User: My starting design is a 91-residue minibinder against acetylglutamate kinase. How does it sit?

Target: MKTRDMNRDWIATAATLNAALPYLQRYDDAIVVIKLGGHAMGSDEAMESFARDVVLLRQVGVNPVVVHGGGPMINAMLKKLDIQSEFVNGKRVTDVATVEVVEMVLSGVVNKRIVQEINRQGGKAVGLSGKDANLMICDQTNPDLGFVGTPTEMNPDLLRNLFAHDIIPVIAPLGAGREGETFNVNGDTAAGAIAAALKADRLLLLTDVSGVKNGEGEVLTELKAGQIREMIADGTIAGGMIPKTETALDALDNGVRAVVILDGRVDNAVLLELYTEHGAGSLIRRD

Starting design: GEEEKKALEKELEQLKRIKKYHKKALQLLFDGYLEDINEEMSKAEGEDYEELLQEKIEDSEVFNELFEIGEEYQQKEFKKLRERIKEAENS

Backbone model:
């Protein structure tokens, strides 16, 4: 029974790859930055399916970059170590002890889990953080939050060299401070900064929602930046979607061709987004 | 023209590369399928083994069809492109 379900997954993916044939030239040598979060990180089966899709993208000529989070595993490790967190306006204050745990969990545990699965699926992945080759240099976002950073200088040449050698970068969302600090960086923010630095053809934000919804609850499949700004202003976009759509707008302003807010609960969401007419989420372009 | 012909010949080389990519990707998926079904068959006996064997036969036929569809699509695209190169030679 379990093997039967997996066999149908292999066949369904192969059928999707065939349906992709008209689109393969469009994305040949394209740079696609994928922020892995939510449901896709929640189970071994979801991770396996995601890694398979990423390997297939590389196999057909795309240059994928994976950026991840790790909040639940950070929380679990802080609890295990009996490190209590202060919160200011609902945000974790990241002191020295906390950022050391964040770095170990993100760069080690979470990062290398993703790397190993991509390698198991037949790809070549390398795990990095924003500290490697000074990929992402940050200023402190807010002194009251401690070692939380905002990217201010990006050095993406390492990533271009990895693409040239058929290597899939997997990036933990950490940055280097100008005085030797380590900064925790929001995963969406890090993915946006990396995509902007690469002038990526797509930034895919894998989420637990179906996309951007109108006032009647219907998912909008294509939007312009101006529409997003209006929907934030009138309250149609609210809550956690505000910072996510603001990240998308910033990436578009800095040269990313399109940003997609993608439902990570959909099997093969990345392949469906790139290789079908409707995709699997909300595509956002400049005006 | 000669510049148009050169651009189309570059596109032909890209199409050859993409044909190779697609075939390799389908093979990767089929190999993964075979590894999974063969592992389950190695643990099965009697009627369970025979049911898995029948499933493997049927699924392999589906993969064969997918390979054939891919080849047919690619062959049509190569034909179209070669015709465009011929037309560019005459202009």
């Amino acid at each position: 029974m379990k093997t039967r379900d997996m066999n149908r997954d292999w066949i369904a993916t192969a059928a999707t790859l065939n349906a992709a044939l008209p689109y393969l030239q469009r994305y040949d040598d394209a740079i696609v930055v994928i922020k892995l979060g939510g449901h896709a990180m929640g189970s071994d089966e979801a991770m396996e399916s995601f890694a398979r899709d990423v390997v297939l993208l590389r196999q057909v000529g795309v240059n994928p970059v994976v950026v991840h989070g790790g909040g639940p595993m950070i929380n679990a490790m802080l609890k295990k170590l009996d490190i209590q967190s202060e919160f200011v306006n609902g945000k974790r204050v990241t002191d020295v002890a906390t950022v050391e745990v964040v770095e170990m969990v993100l760069s080690g545990v979470v990062n290398k889990r993703i790397v190993q699965e991509i390698n198991r699926q037949g790809g070549k992945a390398v795990g990095l953080s924003g500290k490697d080759a000074n990929l992402m240099i940050c200023d402190q976002t807010n002194p009251d939050l401690g070692f939380v950073g905002t990217p201010t200088e990006m050095n993406p040449d390492l990533l271009r060299n990895l693409f040239a050698h058929d290597i899939i970068p997997v990036i933990a969302p950490l940055g280097a401070g100008r005085e030797g600090e380590t900064f925790n960086v929001n995963g969406d923010t890090a993915a946006g900064a990396i995509a902007a630095a690469l002038k990526a053809d797509r930034l895919l934000l894998l989420t637990d929602v179906s996309g951007v919804k109108n006032g009647e609850g219907e998912v909008l499949t294509e939007l312009k930046a101006g529409q997003i700004r209006e929907m934030i202003a009138d309250g149609t976009i609210a809550g956690g979607m505000i910072p996510k759509t603001e990240t998308a707008l910033d990436a578009l302003d800095n040269g990313v061709r399109a940003v997609v807010i993608l439902d990570g609960r959909v099997d093969n969401a990345v392949l469906l987004e790139l290789y079908t007419e409707h995709g699997a989420g909300s595509l956002i372009r400049r005006d | 023209g000669e510049e148009e012909k050169k651009a189309l010949e570059k596109e032909l080389e890209q199409l050859k590369r993409i044909k190779k990519y697609h075939k390799k990707a389908l093979q990767l998926l089929f190999d993964g399928y075979l590894e999974d079904i063969n592992e389950e068959m190695s643990k099965a006996e009697g009627e369970d083994y025979e049911e898995l064997l029948q499933e493997k036969i049927e699924d392999s036929e589906v993969f064969n069809e997918l390979f054939e569809i891919g080849e047919e699509y690619q062959q049509k695209e190569f034909k179209k492109l070669r015709e465009r190169i011929k037309e560019a030679e005459n202009s």

Model: Two binder helices lie against a mostly helical surface. Binder Leu26, Leu29, Tyr33 and Phe63 cover the patch around target Trp10 and Ala14, while Ile18, His22 and Tyr73 cover another around target Leu21 and Leu24. At the edge, binder Arg17 forms a salt bridge with target Asp28. All structures and binding effects here are computed predictions, not measurements.

User: What does Q74F do? Binder Gln74 only grazes target Leu21.

Model: This design is expected to be a stronger binder and becomes the incumbent, the base for further edits. Phe74 rests against target Leu21, probably giving that hydrophobic side chain a better partner than an amide.

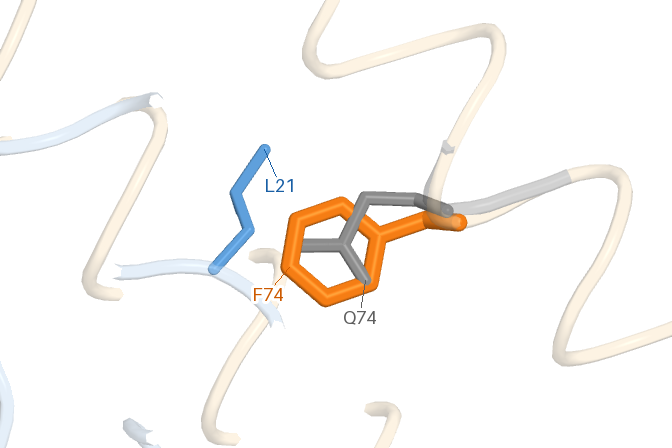
Q74F beside target Leu21, with the old side chain gray, the new one orange and target residues blue. The close-ups each come from a single predicted structure, whose polar contacts are dashed; some don't hold up in repeat predictions, and the text doesn't count them.

User: And L26F, where the leucine touches target Ala14?

Model: A weaker binder is expected, so Leu26 stays. The ring reaches target Ala14, Leu17 and Asn18, but binder His22 and Leu66 lose packing against target Leu24 and Asn18, respectively. Its bulk may crowd its neighbours.

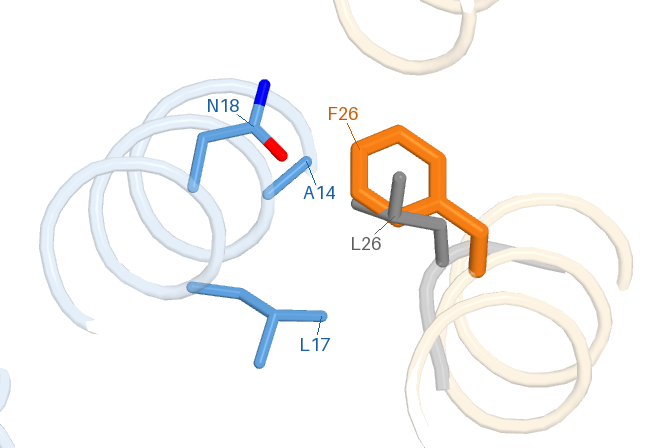
L26F with target Ala14, Leu17 and Asn18.

User: What about Q14Y/Y33W/I69Y? Binder Gln14 hydrogen-bonds to target Gln25 and Asp28, Tyr33 meets target Asn7 and Trp10, and Ile69 skims target Asn18.

Model: Expect a much weaker binder. Tyr14 trades hydrogen bonds for packing, and Trp33 keeps only target Trp10. Tyr69 reaches target Asn18 and Leu21, apparently without compensating, though no single edit can be blamed.

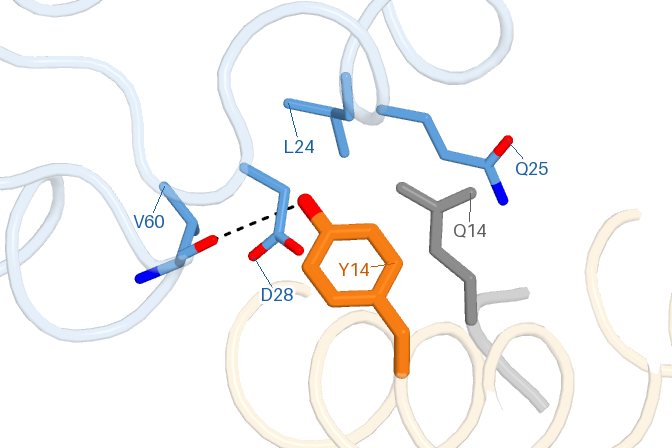
Q14Y with target Leu24, Gln25, Asp28 and Val60.

User: How does L28M/E40Q/Y73W fare? Binder Leu28 brushes target Val55, Leu56, Gln59 and Gln121, Glu40 hydrogen-bonds to target Thr3, and Tyr73 lies against target Leu21.

Model: It is expected to be a stronger binder, and all three edits join the incumbent. Met28 settles against target Gln59, Gln40 hydrogen-bonds to target Asn7, and Trp73 spans target Leu21 and Pro22. Any of these could contribute.

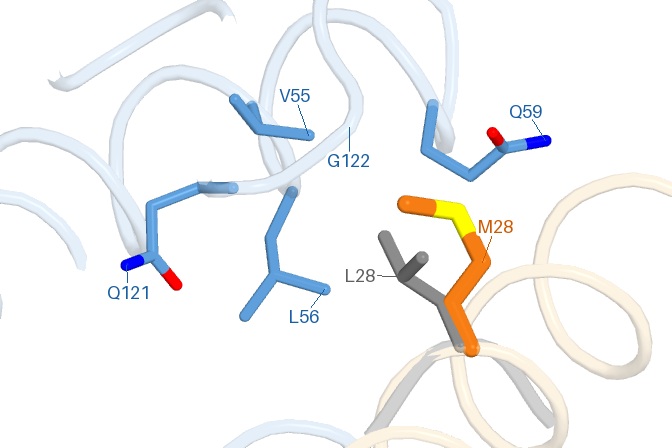
L28M with target Val55, Leu56, Gln59, Gln121 and Gly122.

User: And E11N/Q14N/L29G? Binder Glu11 grazes target Gln25, Gln14 bonds to target Gln25 and Asp28, and Leu29 nestles among target Trp10, Thr13, Ala14, Arg52 and Leu56.

Model: The prediction is a much weaker binder. It cannot be placed reliably on the target, so its contacts are unknown. Removing the well-surrounded leucine is a plausible cause, especially as glycine also destabilizes helices, but that edit is not isolated.

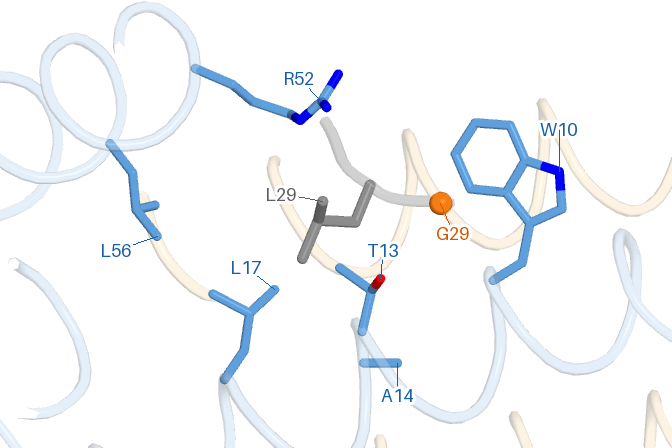
L29G with target Trp10, Thr13, Ala14, Leu17, Arg52 and Leu56.

User: What about H22E? The histidine touches target Leu17, Leu21 and Leu24 and hydrogen-bonds to target Asn18.

Model: This one is expected to be a weaker binder. Glu22 keeps target Leu21 and Leu24 but loses Leu17 and the hydrogen bond. A carboxylate probably sits poorly among leucines.

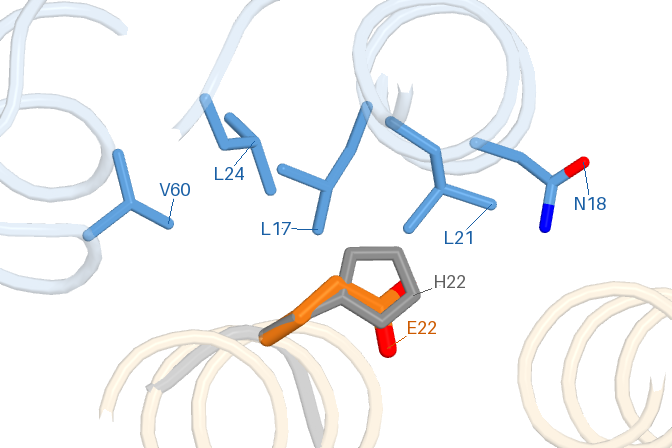
H22E with target Leu17, Asn18, Leu21, Leu24 and Val60.

User: Consider G32D/W73S. Binder Gly32 hardly reaches target Trp10, and Trp73 covers target Leu21 and Pro22.

Model: A much weaker binder is expected. Ser73 retains only a faint touch on target Leu21. Asp32 meets target Trp10, while binder Leu29 loses its packing there and Asp36 its hydrogen bond. Lost cover and crowding may both matter.

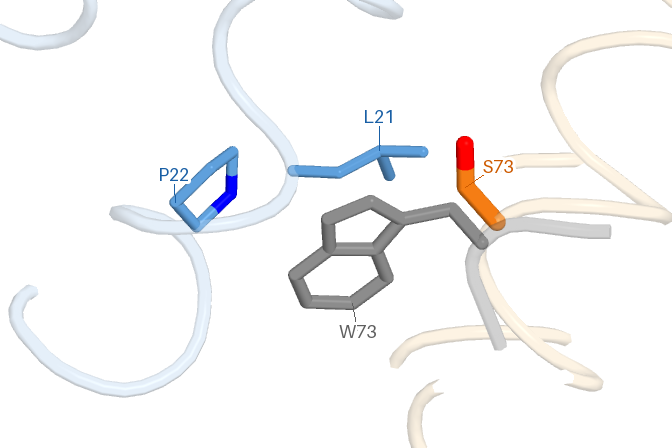
W73S with target Leu21 and Pro22.

User: And L15V/D36G/F74Y? Binder Leu15 touches target Gln25, Asp36 hydrogen-bonds to target Trp10, and Phe74 contacts target Leu21.

Model: Together they make a weaker predicted binder. Tyr74 keeps its contact, but Val15 scarcely reaches target Gln25 and Gly36 has no steady partner. The missing bond to the tryptophan may be part of the cost.

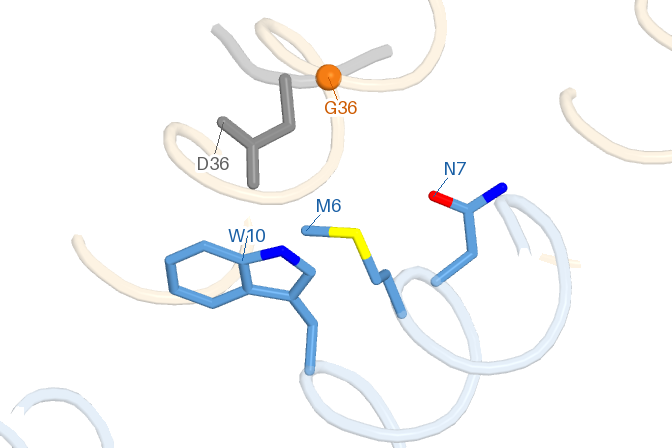
D36G with target Met6, Asn7 and Trp10.

User: What happens with I18L/L26S? Binder Ile18 rests on target Leu24 and Gln25, and Leu26 on target Ala14 and Leu17.

Model: The design is expected to be a much weaker binder. Leu18 keeps only target Leu24, Ser26 just skims target Leu17, and binder Gln14 loses both hydrogen bonds. Packing seems to suffer in both patches at once.

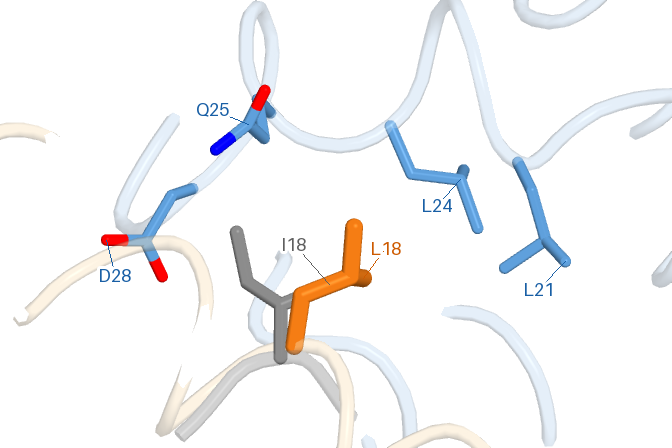
I18L with target Leu21, Leu24, Gln25 and Asp28.

User: How about Q14R/M28K/G32N? Binder Gln14 bonds to target Gln25 and Asp28, Met28 touches target Gln59, and Gly32 grazes target Trp10.

Model: Expect a much weaker binder. Arg14 forms a salt bridge with target Asp28 and Asn32 meets target Trp10, but Lys28 finds no steady contact. Binder Leu15, His22 and Ala25 also lose contacts, which may outweigh the new charge pair.

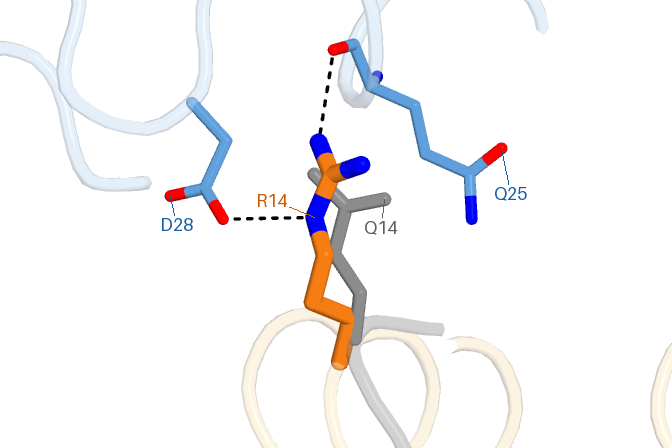
Q14R with target Gln25 and Asp28.

User: And D36V/W73A? Binder Asp36 hydrogen-bonds to target Trp10, while Trp73 lies across target Leu21 and Pro22.

Model: The pair is expected to give a much weaker binder. Val36 touches target Trp10 but its side chain cannot hydrogen-bond, and Ala73 hardly reaches target Leu21. Either loss could be responsible.

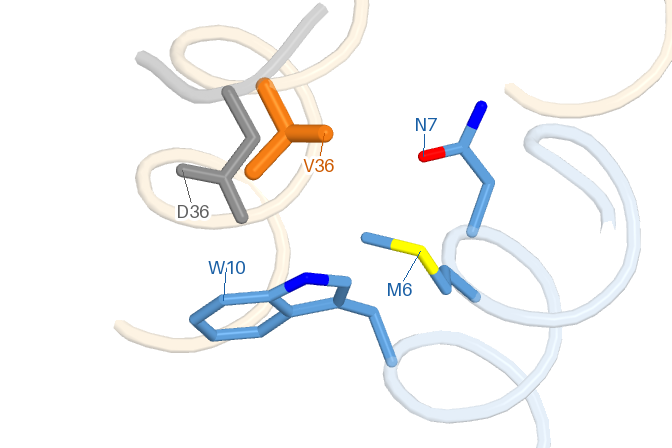
D36V with target Met6, Asn7 and Trp10.

User: What about Y21N/L66Y? Binder Tyr21 rests on target Gln59, Val60 and Gly61. Binder Leu66 touches target Ala14, Ala15 and Asn18, with a backbone hydrogen bond to the last.

Model: A stronger binder is expected, and both edits enter the incumbent. Asn21 only brushes target Gln59 and Val60, while Tyr66 keeps both alanines and the backbone bond. Binder His22 gains a hydrogen bond to the backbone of target Leu17, but Gln14 loses one to target Gln25. These contacts do not clearly explain the gain.

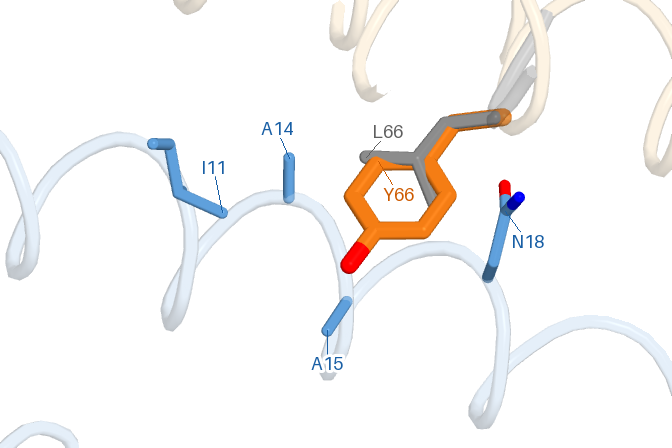
L66Y with target Ile11, Ala14, Ala15 and Asn18.

User: And L26V, where the leucine contacts target Ala14 and Leu17?

Model: Predicted binding is about unchanged, and the incumbent keeps Leu26. Val26 only grazes target Leu17 and Asn18, but binder Leu29 now reaches target Leu17, perhaps making up for the smaller side chain.

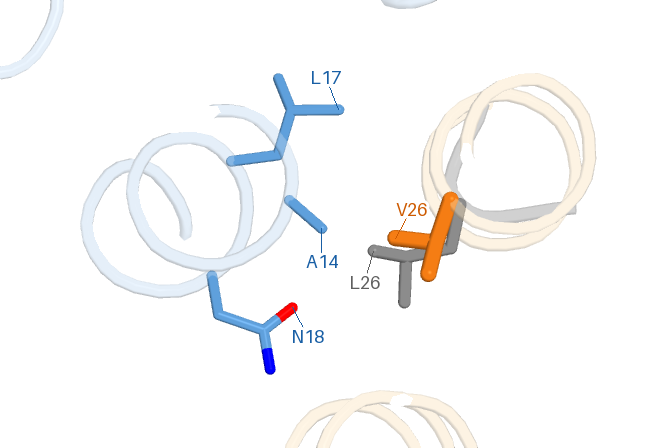
L26V with target Ala14, Leu17 and Asn18.

User: How does M28Y/G32A/Q40D do? Binder Met28 meets target Gln59, Gly32 skims target Trp10, and Gln40 touches target Thr3 and bonds to target Asn7.

Model: It is expected to be a weaker binder. Tyr28 contacts target Val55, Leu56, Gln59 and Gln121, Ala32 meets target Trp10, and Asp40 hydrogen-bonds to target Thr3. Losses elsewhere, including the bond from binder His22 to target Leu17, may offset the added packing.

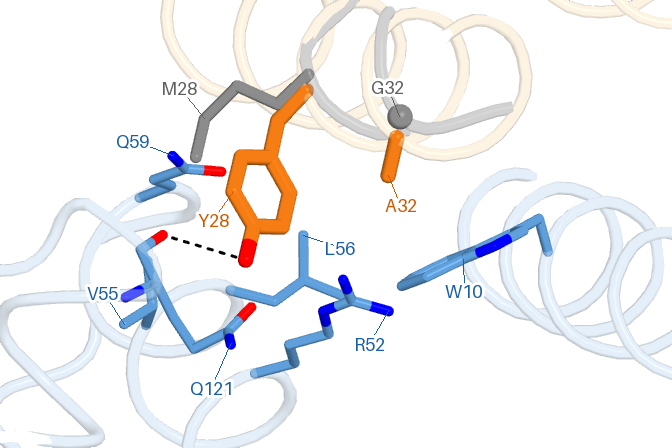
M28Y/G32A with target Trp10, Arg52, Val55, Leu56, Gln59 and Gln121.

User: What does I18D do? The isoleucine lies against target Leu24, Gln25 and Asp28.

Model: The expectation is a much weaker binder. Asp18 puts a negative charge beside target Asp28, and binder Arg17 loses its salt bridge there. Repulsion and lost hydrophobic packing are the likely causes.

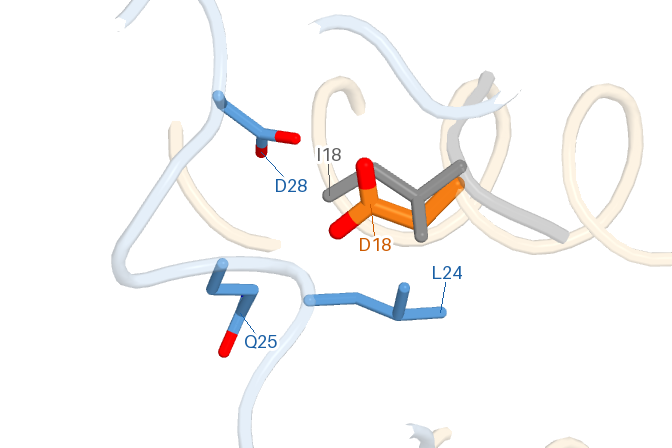
I18D with target Leu24, Gln25 and Asp28.

User: And Q14M/M28R/I37L? Binder Gln14 hydrogen-bonds to target Asp28, Met28 touches target Gln59, and Ile37 brushes target Asn7.

Model: This design is expected to be a much weaker binder. Met14 touches target Gln25 without the old bond, Arg28 shifts to target Val55 and bonds to the backbone of target Gln121 and Gly122, and Leu37 changes little. Giving up the original partners may cost more than the new ones return.

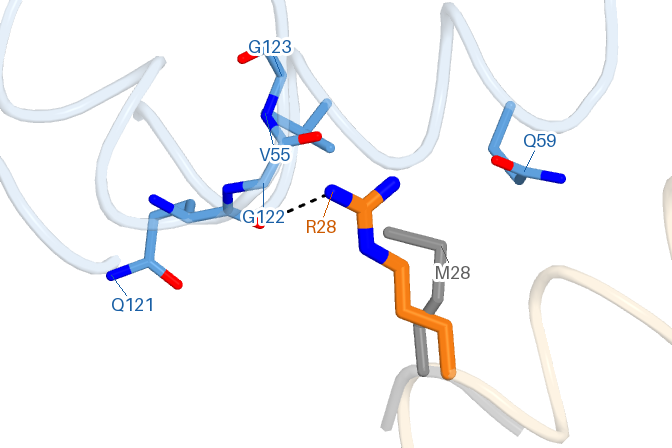
M28R with target Val55, Gln59, Gln121, Gly122 and Gly123.

User: Which design is best overall?

Model: The incumbent, carrying Y21N/L28M/E40Q/L66Y/Y73W/Q74F, is expected to be a much stronger binder than the start, and its interface is predicted with confidence.

Final design: GEEEKKALEKELEQLKRIKKNHKKALQMLFDGYLEDINEQMSKAEGEDYEELLQEKIEDSEVFNEYFEIGEEWFQKEFKKLRERIKEAENS

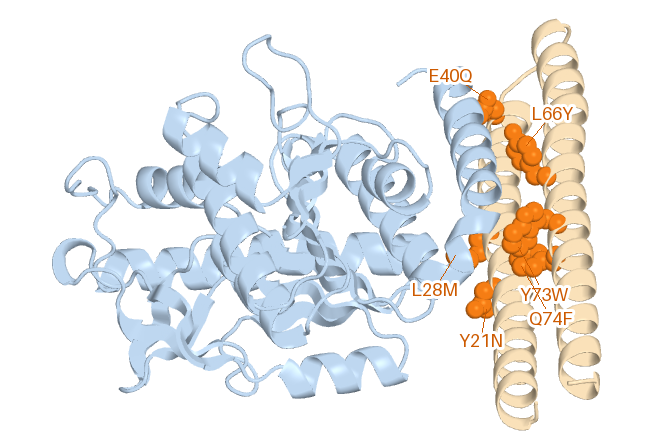
The final complex, with the target pale blue, the binder pale orange and side chains that differ from the start as orange spheres.

User: What does this target want from a binder?

Model: The predictions favor hydrophobic cover of both patches, bordered by polar contacts. Single edits support phenylalanine at binder position 74 against target Leu21, histidine over glutamate at 22, isoleucine over aspartate at 18, and leucine or valine over phenylalanine at 26.

Combined edits give less certain support for binder Trp73 over target Leu21 and Pro22, Leu29 and Asp36 against target Trp10, Met28 beside target Gln59, and Gln14 bonding to target Asp28. Binder Asn21 and Tyr66 are supported only as a pair.

The predictions argue against negative charge near target Asp28 and, more tentatively, against shrinking binder positions 29 or 73, placing positive charge at 28, or adding a side chain at 32.